Minibinder edits against Clostridium protein AbiQ

The target is protein AbiQ from Clostridium.

Target sequence: MIRLDKNPKHLTQSFYDTYKHCNEILSKEKRQYCIALFIIDDIKFAIPFRTHIKHKYCYIFKNSPRSDNSGLDFTKAVVITDDKFVGGDTIIDSKEYSEFINKQAVIANQFEKFINNYKKWTSDPRYYRAEKTIAFSSLQYFHKELGLNN

Starting binder: QEDWIPPTPADQRRIRRLKRLGKPGQRAKLEEILRFYPENSPAAEYVRNLIRRLDAGDAQVVKDLYEILESMQ

In silico complex, binder last:
């Protein structure tokens, strides 16, 4: 069972200070990122809202007035290991918010499938097609939390 | 690349702009990206491989370069 906090949030300065040397993690220095919280197997994930997503490992909003391919980028998810890393609620586009709330079960299921695939890809060198996704994913910094030995 | 969304007309225009830079221009952008990542990171390894492919004449590198630039935004 996946438990969800319904509202988008932001990450705190404490999070960004802790992970400041992780170049594949989205940086607030350029812009503040809104995130969605999901729990899978007792692991808390923060998934960022992004525009211009060019890969399929995401949920794309059908009803977004923003630019092309606005949605949740699964490849840039981070694991929340301390509640102090999560800040307050954020305001996102109202059409995106409505879709996000209505599709939370779908999004969670798609994200869980992505996490399972990510674990498989990192454990088996024969999945070379995923090498770009792995190399640029923020998840590389959370392999311990994901139960991976690499 | 079956894992990526097909390029839109805007994407195609941006890829054509990268193509017009030629090999030296594409290489310069790859070197800029490389300097952003730690030397031993998987991202740096991937970019070094793109530079090797570009130097060997691989025409597909420009599409990979575009996708990396978009993913960094």
């Amino acid at each position: 069972m996946i438990r969800l906090d319904k509202n988008p949030k932001h990450l705190t300065q404490s999070f960004y200070d802790t992970y400041k040397h992780c170049n594949e993690i989205l940086s607030k220095e350029k812009r503040q990122y809104c995130i969605a919280l999901f729990i899978i197997d007792d692991i808390k994930f923060a998934i960022p809202f992004r525009t211009h997503i060019k890969h399929k490992y995401c949920y794309i909003f059908k009803n977004s007035p923003r630019s092309d391919n606005s949605g949740l980028d699964f490849t840039k998810a981070v694991v929340i290991t301390d509640d102090k890393f999560v800040g307050g609620d954020t305001i996102i586009d109202s059409k995106e918010y409505s879709e996000f709330i209505n599709k939370q079960a779908v999004i969670a299921n798609q994200f869980e499938k992505f996490i399972n695939n990510y674990k498989k890809w990192t454990s088996d060198p024969r999945y070379y097609r995923a090498e770009k996704t792995i190399a640029f994913s923020s998840l590389q910094y959370f392999h311990k939390e994901l139960g991976l030995n690499n | 690349q079956e894992d990526w969304i097909p390029p839109t007309p805007a994407d195609q225009r941006r890829i054509r702009r990268l193509k017009r830079l030629g090999k030296p221009g594409q290489r310069a952008k790859l070197e800029e990206i490389l300097r952003f990542y730690p030397e031993n990171s998987p991202a740096a390894e991937y970019v070094r491989n793109l530079i090797r492919r570009l130097d060997a004449g691989d025409a597909q590198v420009v599409k990979d370069l575009y996708e990396i630039l978009e993913s960094m935004q």

All structures and binding outcomes here are computer predictions, not measurements.

1. The starting binder takes I5F, N49S, E67D and S71D. Loop residue Ile5 rests on target Lys54, and Asn49 has no steady partner. In helix 4, Glu67 pairs with target Lys132, and the Ser71 backbone hydrogen-bonds to target Arg50. The mutant is predicted to boost binding greatly and becomes the working design. Phe5 spreads over target Ile53 through Lys56 and Asn69, and bonds to Lys54 backbone to backbone. Asp71 forms salt bridges with target Arg50 and Lys76, despite lying near target Asp73. Asp67 keeps its bridge, and Ser49 stays free. Broader packing and charge pairing probably help, though no edit is tested alone.

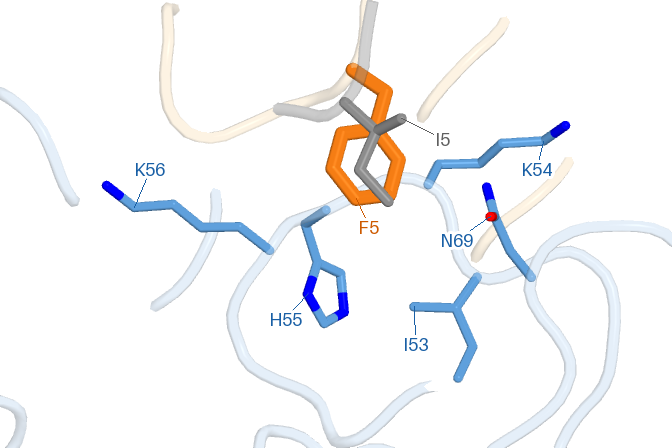
I5F beside target Ile53 through Lys56 and Asn69, with the old side chain gray, the new one orange and target residues blue. Throughout, dashed lines are the polar contacts of just the one model drawn; only those that persist from model to model count as bonds in the text.

2. Next come F36N, P42H, Y46W and D64Y. Phe36 in helix 2 touches target Asn23. In helix 3, Pro42 meets target Ala135, and Tyr46 covers target Glu131, Lys132 and Phe136. Asp64 in helix 4 pairs with that same lysine. Predicted binding diminishes sharply, so the edits are dropped. His42 moves to target Ile134 and Gln140, and Trp46 adds target Ala135, but Asn36 keeps only a backbone hydrogen bond and Tyr64 trades a salt bridge for packing. The losses may outweigh the new contacts.

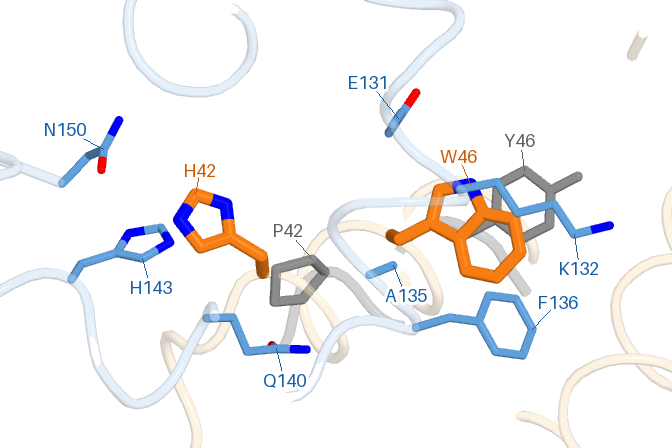
Y46W and P42H near target Glu131, Lys132, Ala135, Phe136 and Gln140.

3. F5L, D71P and Q73L replace the ring on the target's Lys54 loop, the acid paired with target Arg50 and Lys76, and the terminal residue whose backbone bonds to target Tyr33 and Arg50. They are predicted to diminish binding greatly, and the working design stands. No reliable bound arrangement emerges. Leucine offers less flat surface than phenylalanine, and proline removes a charge and may distort helix 4.

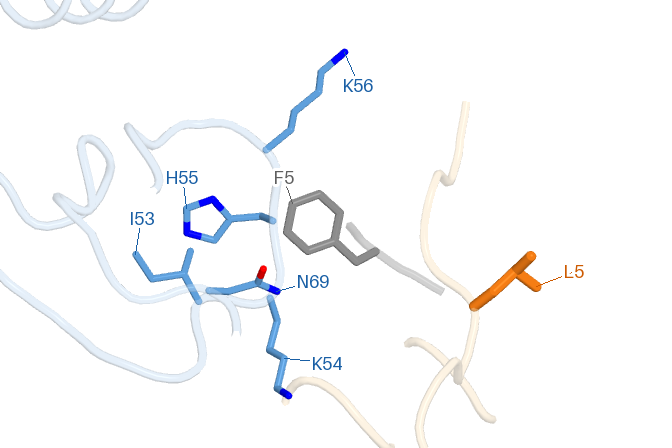
F5L laid onto the working design's pose, with target Ile53 through Lys56 and Asn69.

4. This mutant carries D3E, D11E and D71L. Loop residue Asp3 holds target Lys56 and Tyr57, Asp11 in helix 1 pairs with target Lys54, and Asp71 bridges target Arg50 and Lys76. Binding is predicted to diminish, and nothing is kept. The binder shifts: Glu3 turns to target Arg129, Glu11 has no partner, and Leu71 lies against target His55 and Lys132. Binder Trp4 loses its packing too, suggesting that the N-terminal loop is unseated.

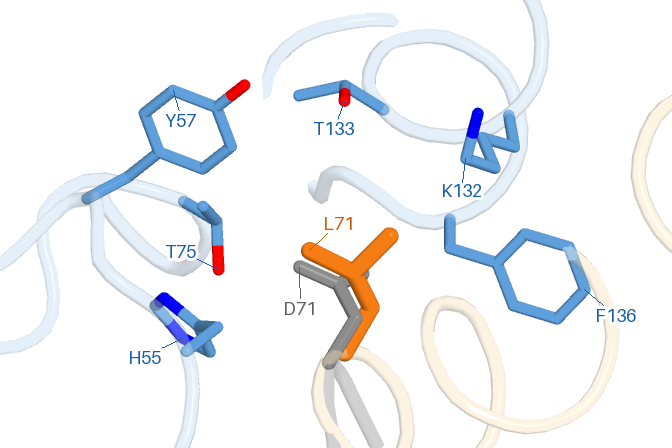
D71L, with the old binder laid onto the new pose, near target His55, Lys132 and Phe136.

5. The edits are F36T, Y37V and D71Y. Phe36 touches target Asn23, loop residue Tyr37 spans target Asn23, Glu24 and Phe136, and Asp71 holds its salt bridges. Greatly diminished binding is predicted, and the mutant is set aside. Thr36 retains just its backbone bond, and Val37 only grazes the target. Tyr71 finds target His55, Thr75, Lys76 and Phe136, which apparently cannot make up for the lost charge and aromatic packing.

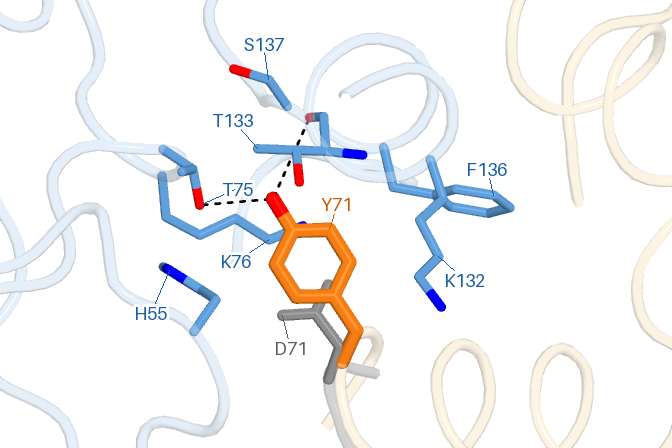
D71Y among target His55, Thr75, Lys76, Thr133 and Phe136.

6. F5I, P42A and Y66D alter the ring on the target's Lys54 loop, the proline against target Ala135, and a helix 4 tyrosine that brushes target Lys54. Together they diminish predicted binding steeply and are discarded. The binder cannot be placed with confidence. Restoring isoleucine plausibly gives up the broad loop contact, although the other edits may share the cost.

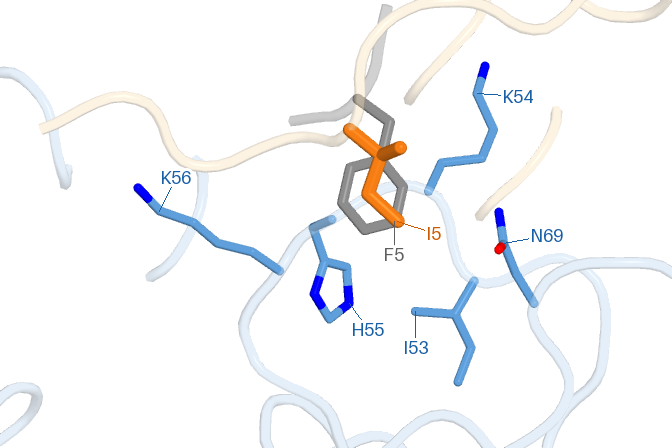
F5I beside target Ile53 through Lys56 and Asn69.

7. F36N, P42M, Y46L and I68F come together. Phe36 meets target Asn23, while Pro42, Tyr46 and helix 4's Ile68 line the target helix from Glu131 to Phe136. The prediction is for much diminished binding, leaving the working design unchanged. The complex is too uncertain to read. Reshaping several side chains against one helix may spoil the fit even when the replacements are hydrophobic.

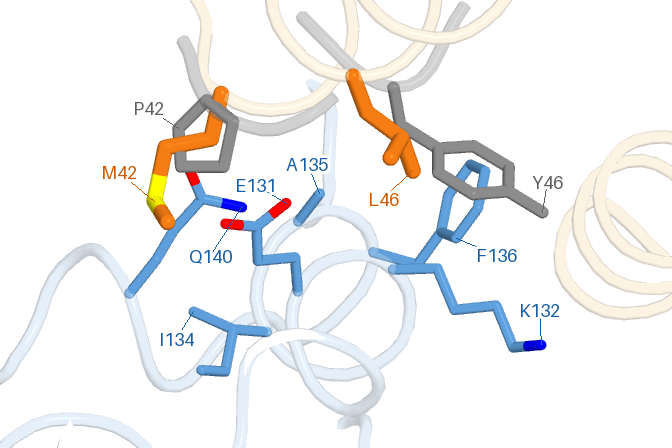
Y46L and P42M near target Glu131, Lys132, Ala135 and Phe136.

8. This mutant combines A43R, I68V, D71F and M72A. Ala43 in helix 3 and Ile68 touch target Phe136, Asp71 pairs with target Arg50 and Lys76, and Met72 has no steady partner. It is predicted to diminish binding strongly and is dropped. No dependable pose results. Arginine may sit poorly so near target Lys132, and Phe71 cannot form salt bridges.

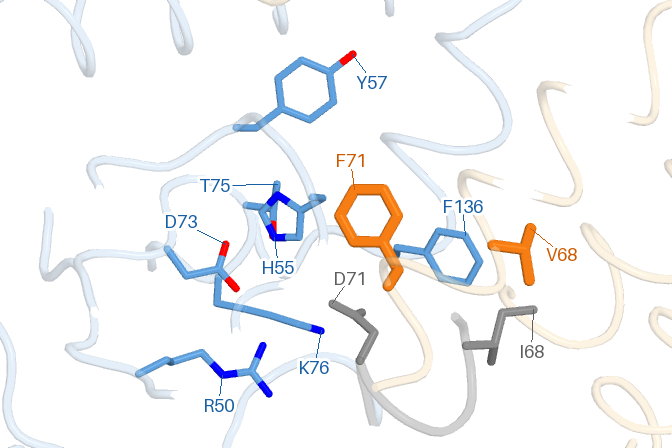
D71F and I68V near target Arg50, Lys76 and Phe136.

9. A43L, D64A and E70R change residues contacting target Phe136, Lys132 and Lys54, respectively. Computed binding diminishes greatly, and the working design stays. The binder's position is unresolved, but removing two acids from helix 4 and adding an arginine probably disfavors a lysine-rich surface.

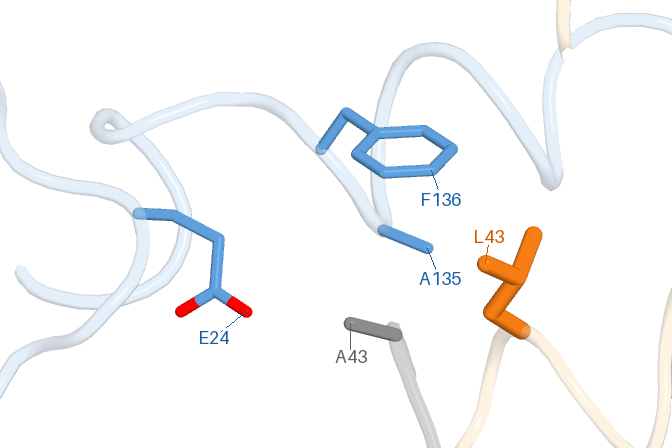
A43L beside target Glu24, Ala135 and Phe136.

10. F36Y, I68V and D71N edit the ring on target Asn23, the side chain on target Phe136, and the acid bridging target Arg50 and Lys76. The set is predicted to diminish binding and is not kept. Val68 still reaches target Phe136, but Tyr36 only skims target Asn23. Asn71 hydrogen-bonds to target Lys76, likely a poorer interaction than a charge pair.

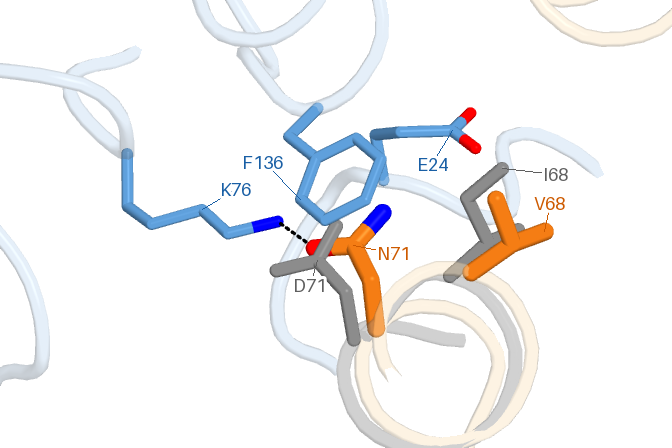
D71N and I68V, with the old binder laid onto the new pose, near target Glu24, Lys76 and Phe136.

11. The edits are E2S, A43M and I68V. Loop residue Glu2 has no steady contact, while Ala43 and Ile68 both touch target Phe136. A boost in binding is predicted, and this mutant becomes the working design. Met43 covers target Ala135 and Phe136, Val68 keeps its contact, and Ser2 stays free. Binder Trp4, Pro42 and Tyr46 gain packing as Phe36 and Tyr37 lose some. Flexible methionine may fill the space against the target helix better than alanine.

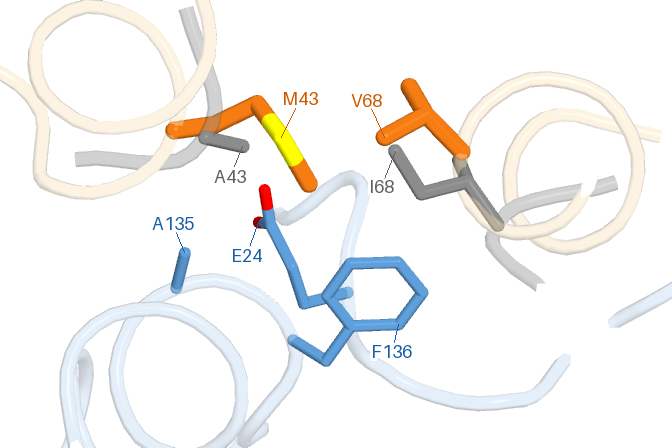
A43M and I68V beside target Glu24, Ala135 and Phe136.

12. D11E, F36Y and E39P follow. Asp11 pairs with target Lys54, Phe36 now only grazes target Asn23, and loop residue Glu39 has no partner. Predicted binding diminishes, so the mutant is discarded. Glu11 keeps the salt bridge, Tyr36 settles on target Asn23, and Pro39 stays clear. The contacts do not explain the result.

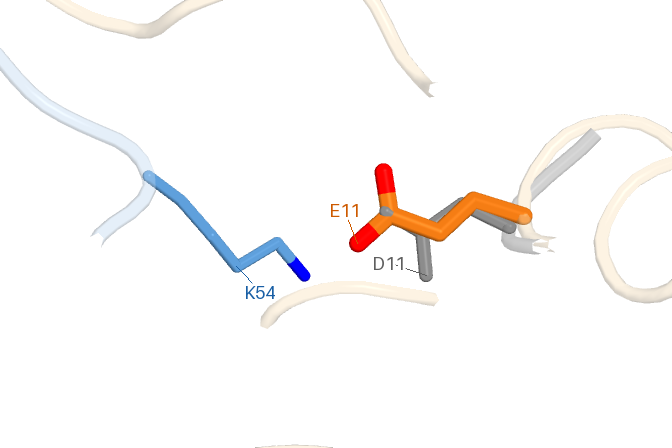
D11E beside target Lys54.

13. This mutant carries F36W, D67H and Q73L. Asp67 pairs with target Lys132 and touches target Phe136, while Phe36 and Gln73 brush target Asn23 and Lys28, respectively. Binding is expected to diminish greatly, and the edits are dropped. No trustworthy complex forms. Placing a mostly neutral histidine where an acid faced the lysine is one plausible cause.

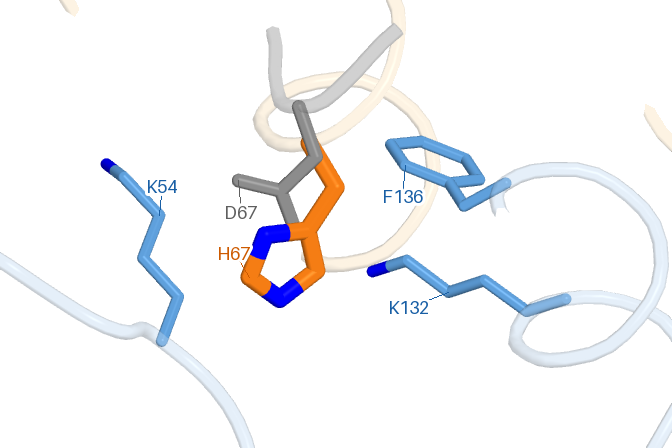
D67H laid onto the working design's pose, with target Lys54, Lys132 and Phe136.

14. F5Y, M43L and Y66A alter the ring on the target's Lys54 loop, the methionine over target Ala135 and Phe136, and the tyrosine skimming target Lys54. They sharply diminish modelled binding, so the working design stands. Placement is uncertain. Branched leucine may fit less well than methionine, but its effect cannot be separated from the others.

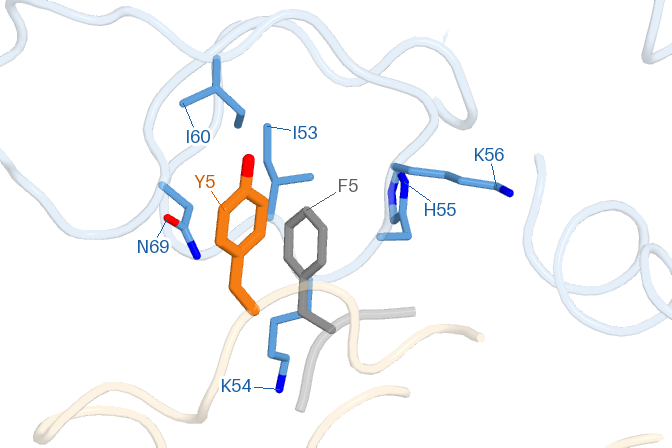
F5Y beside target Ile53 through Lys56, Ile60 and Asn69.

15. F5Y now joins F36V and Y46R. Phe5 covers the target's Lys54 loop, Phe36 grazes target Asn23, and Tyr46 lies across target Glu131, Lys132, Ala135 and Phe136. The mutant is predicted to diminish binding greatly and is set aside. Its contacts cannot be assigned reliably. Arg46 removes a ring and may repel target Lys132.

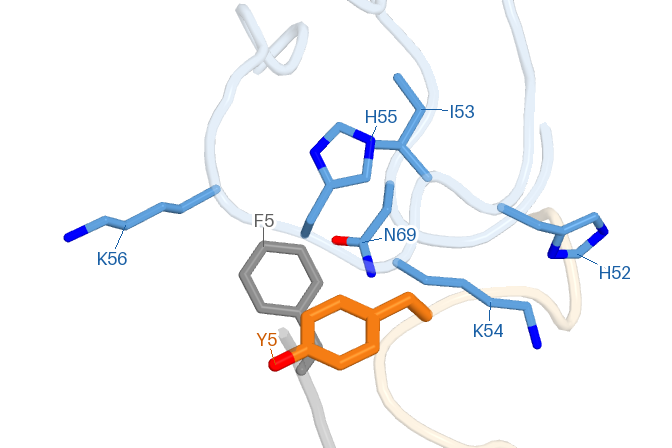
F5Y laid onto the working design's pose, with target His52 through Lys56 and Asn69.

16. The edits are D11E, E45R and K63Q. Asp11 pairs with target Lys54, Glu45 in helix 3 has no steady partner, and Lys63 in helix 4 sits near target Lys132. They are predicted to boost binding, and all three enter the working design. Glu11 keeps the bridge, Arg45 lightly touches target Glu131, and Gln63 removes a like-charge encounter. Since D11E also appears in mutants that fare worse, better charge matching at positions 45 and 63 seems the likelier reason.

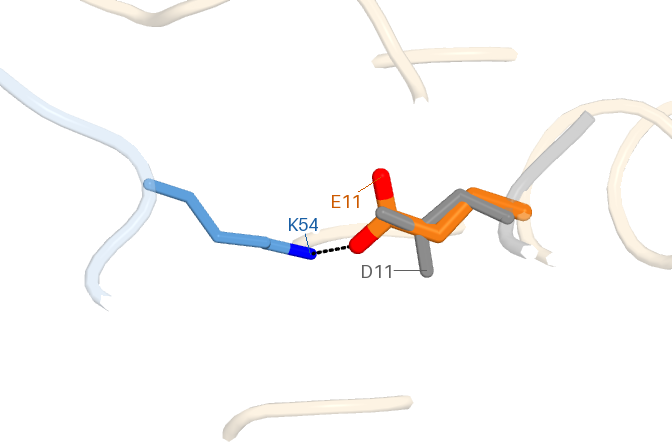
D11E beside target Lys54.

17. D3V, F5Y and Y37N change the acid holding target Lys56 and Tyr57, the ring on the target's Lys54 loop, and the tyrosine on target Asn23. Diminished binding is predicted, and the working design stays. Tyr5 preserves the ring's contacts and adds a hydrogen bond to the backbone of target His55. The cost may lie elsewhere: Val3 loses a salt bridge and a side-chain hydrogen bond, Asn37 scarcely reaches the target, and Trp4 loses its bond to target Thr133.

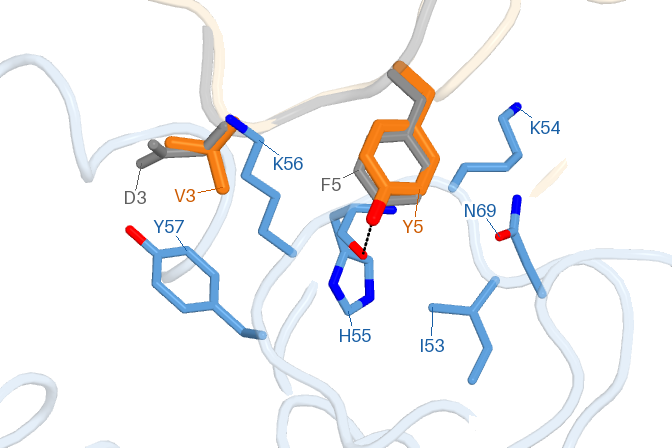
F5Y and D3V beside target Ile53 through Tyr57 and Asn69.

18. Next are P42A, D64T and D71N. Pro42 touches target Ile134, Ala135 and Gln140, Asp64 pairs with target Lys132, and Asp71 now pairs with target Lys76 and touches target Phe136. Predicted binding diminishes steeply, and none is kept. The binder shifts, leaving all three new residues without steady contacts. Neutralizing both acids probably helps unseat helix 4.

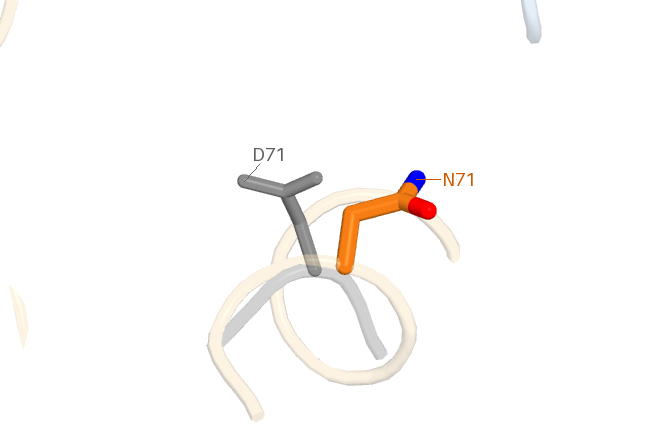
D71N, with the old binder laid onto the new pose and no target residues drawn.

19. This mutant combines F5H, Y37N, Y46F and D67S. Phe5 covers the target's Lys54 loop, Tyr37 meets target Asn23, Tyr46 lines the target helix, and Asp67 bridges target Lys54 and Lys132. It is predicted to diminish binding greatly and is dropped. Phe46 keeps its packing, but His5 and Asn37 disengage, Ser67 only grazes target Phe136, and Asp3 loses its hydrogen bonds. The loosened loop and missing salt bridges are the likely causes.

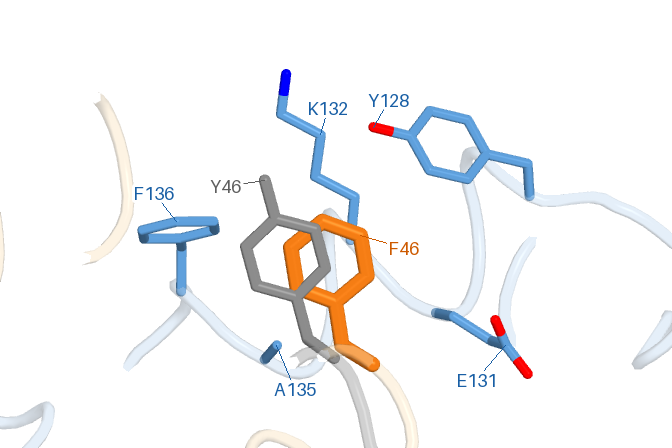
Y46F near target Tyr128, Glu131, Lys132, Ala135 and Phe136.

The best design overall is mutant 16, predicted to boost binding greatly over the start, with a confidently modelled interface. It carries E2S, I5F, D11E, A43M, E45R, N49S, K63Q, E67D, I68V and S71D.

Final binder: QSDWFPPTPAEQRRIRRLKRLGKPGQRAKLEEILRFYPENSPMARYVRSLIRRLDAGDAQVVQDLYDVLEDMQ

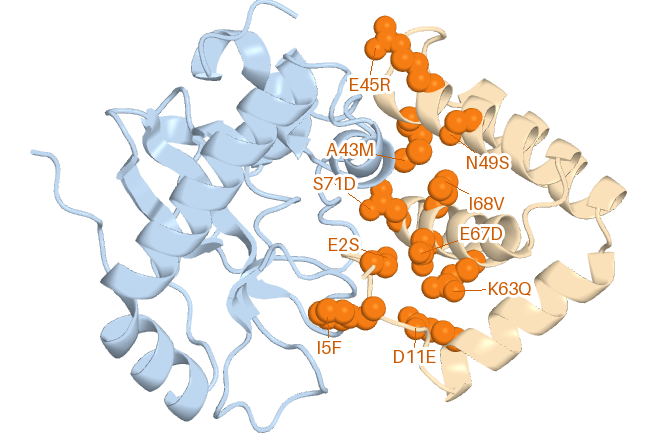
The final complex, with the target pale blue, the binder pale orange and side chains that differ from the start as orange spheres.

The predictions favor an N-terminal binder loop laid along target Ile53 through Tyr57, with aspartate at 3, tryptophan at 4 and phenylalanine at 5. Against the target helix bearing Ala135 and Phe136, they favor fitted packing from Pro42, Met43, a ring at 46 and a small hydrophobic residue at 68. They also favor acids facing the target's lysines: position 11 for Lys54, 64 for Lys132, 67 for both, and 71 for Lys76. Binder Phe36 and Tyr37 add lighter contact with target Asn23.

The predictions disfavor neutralizing those acids, placing positive charge near target Lys132, and replacing the rings at binder positions 5, 37 and 46. Because every mutant combines several edits, these preferences are inferred from patterns across mutants.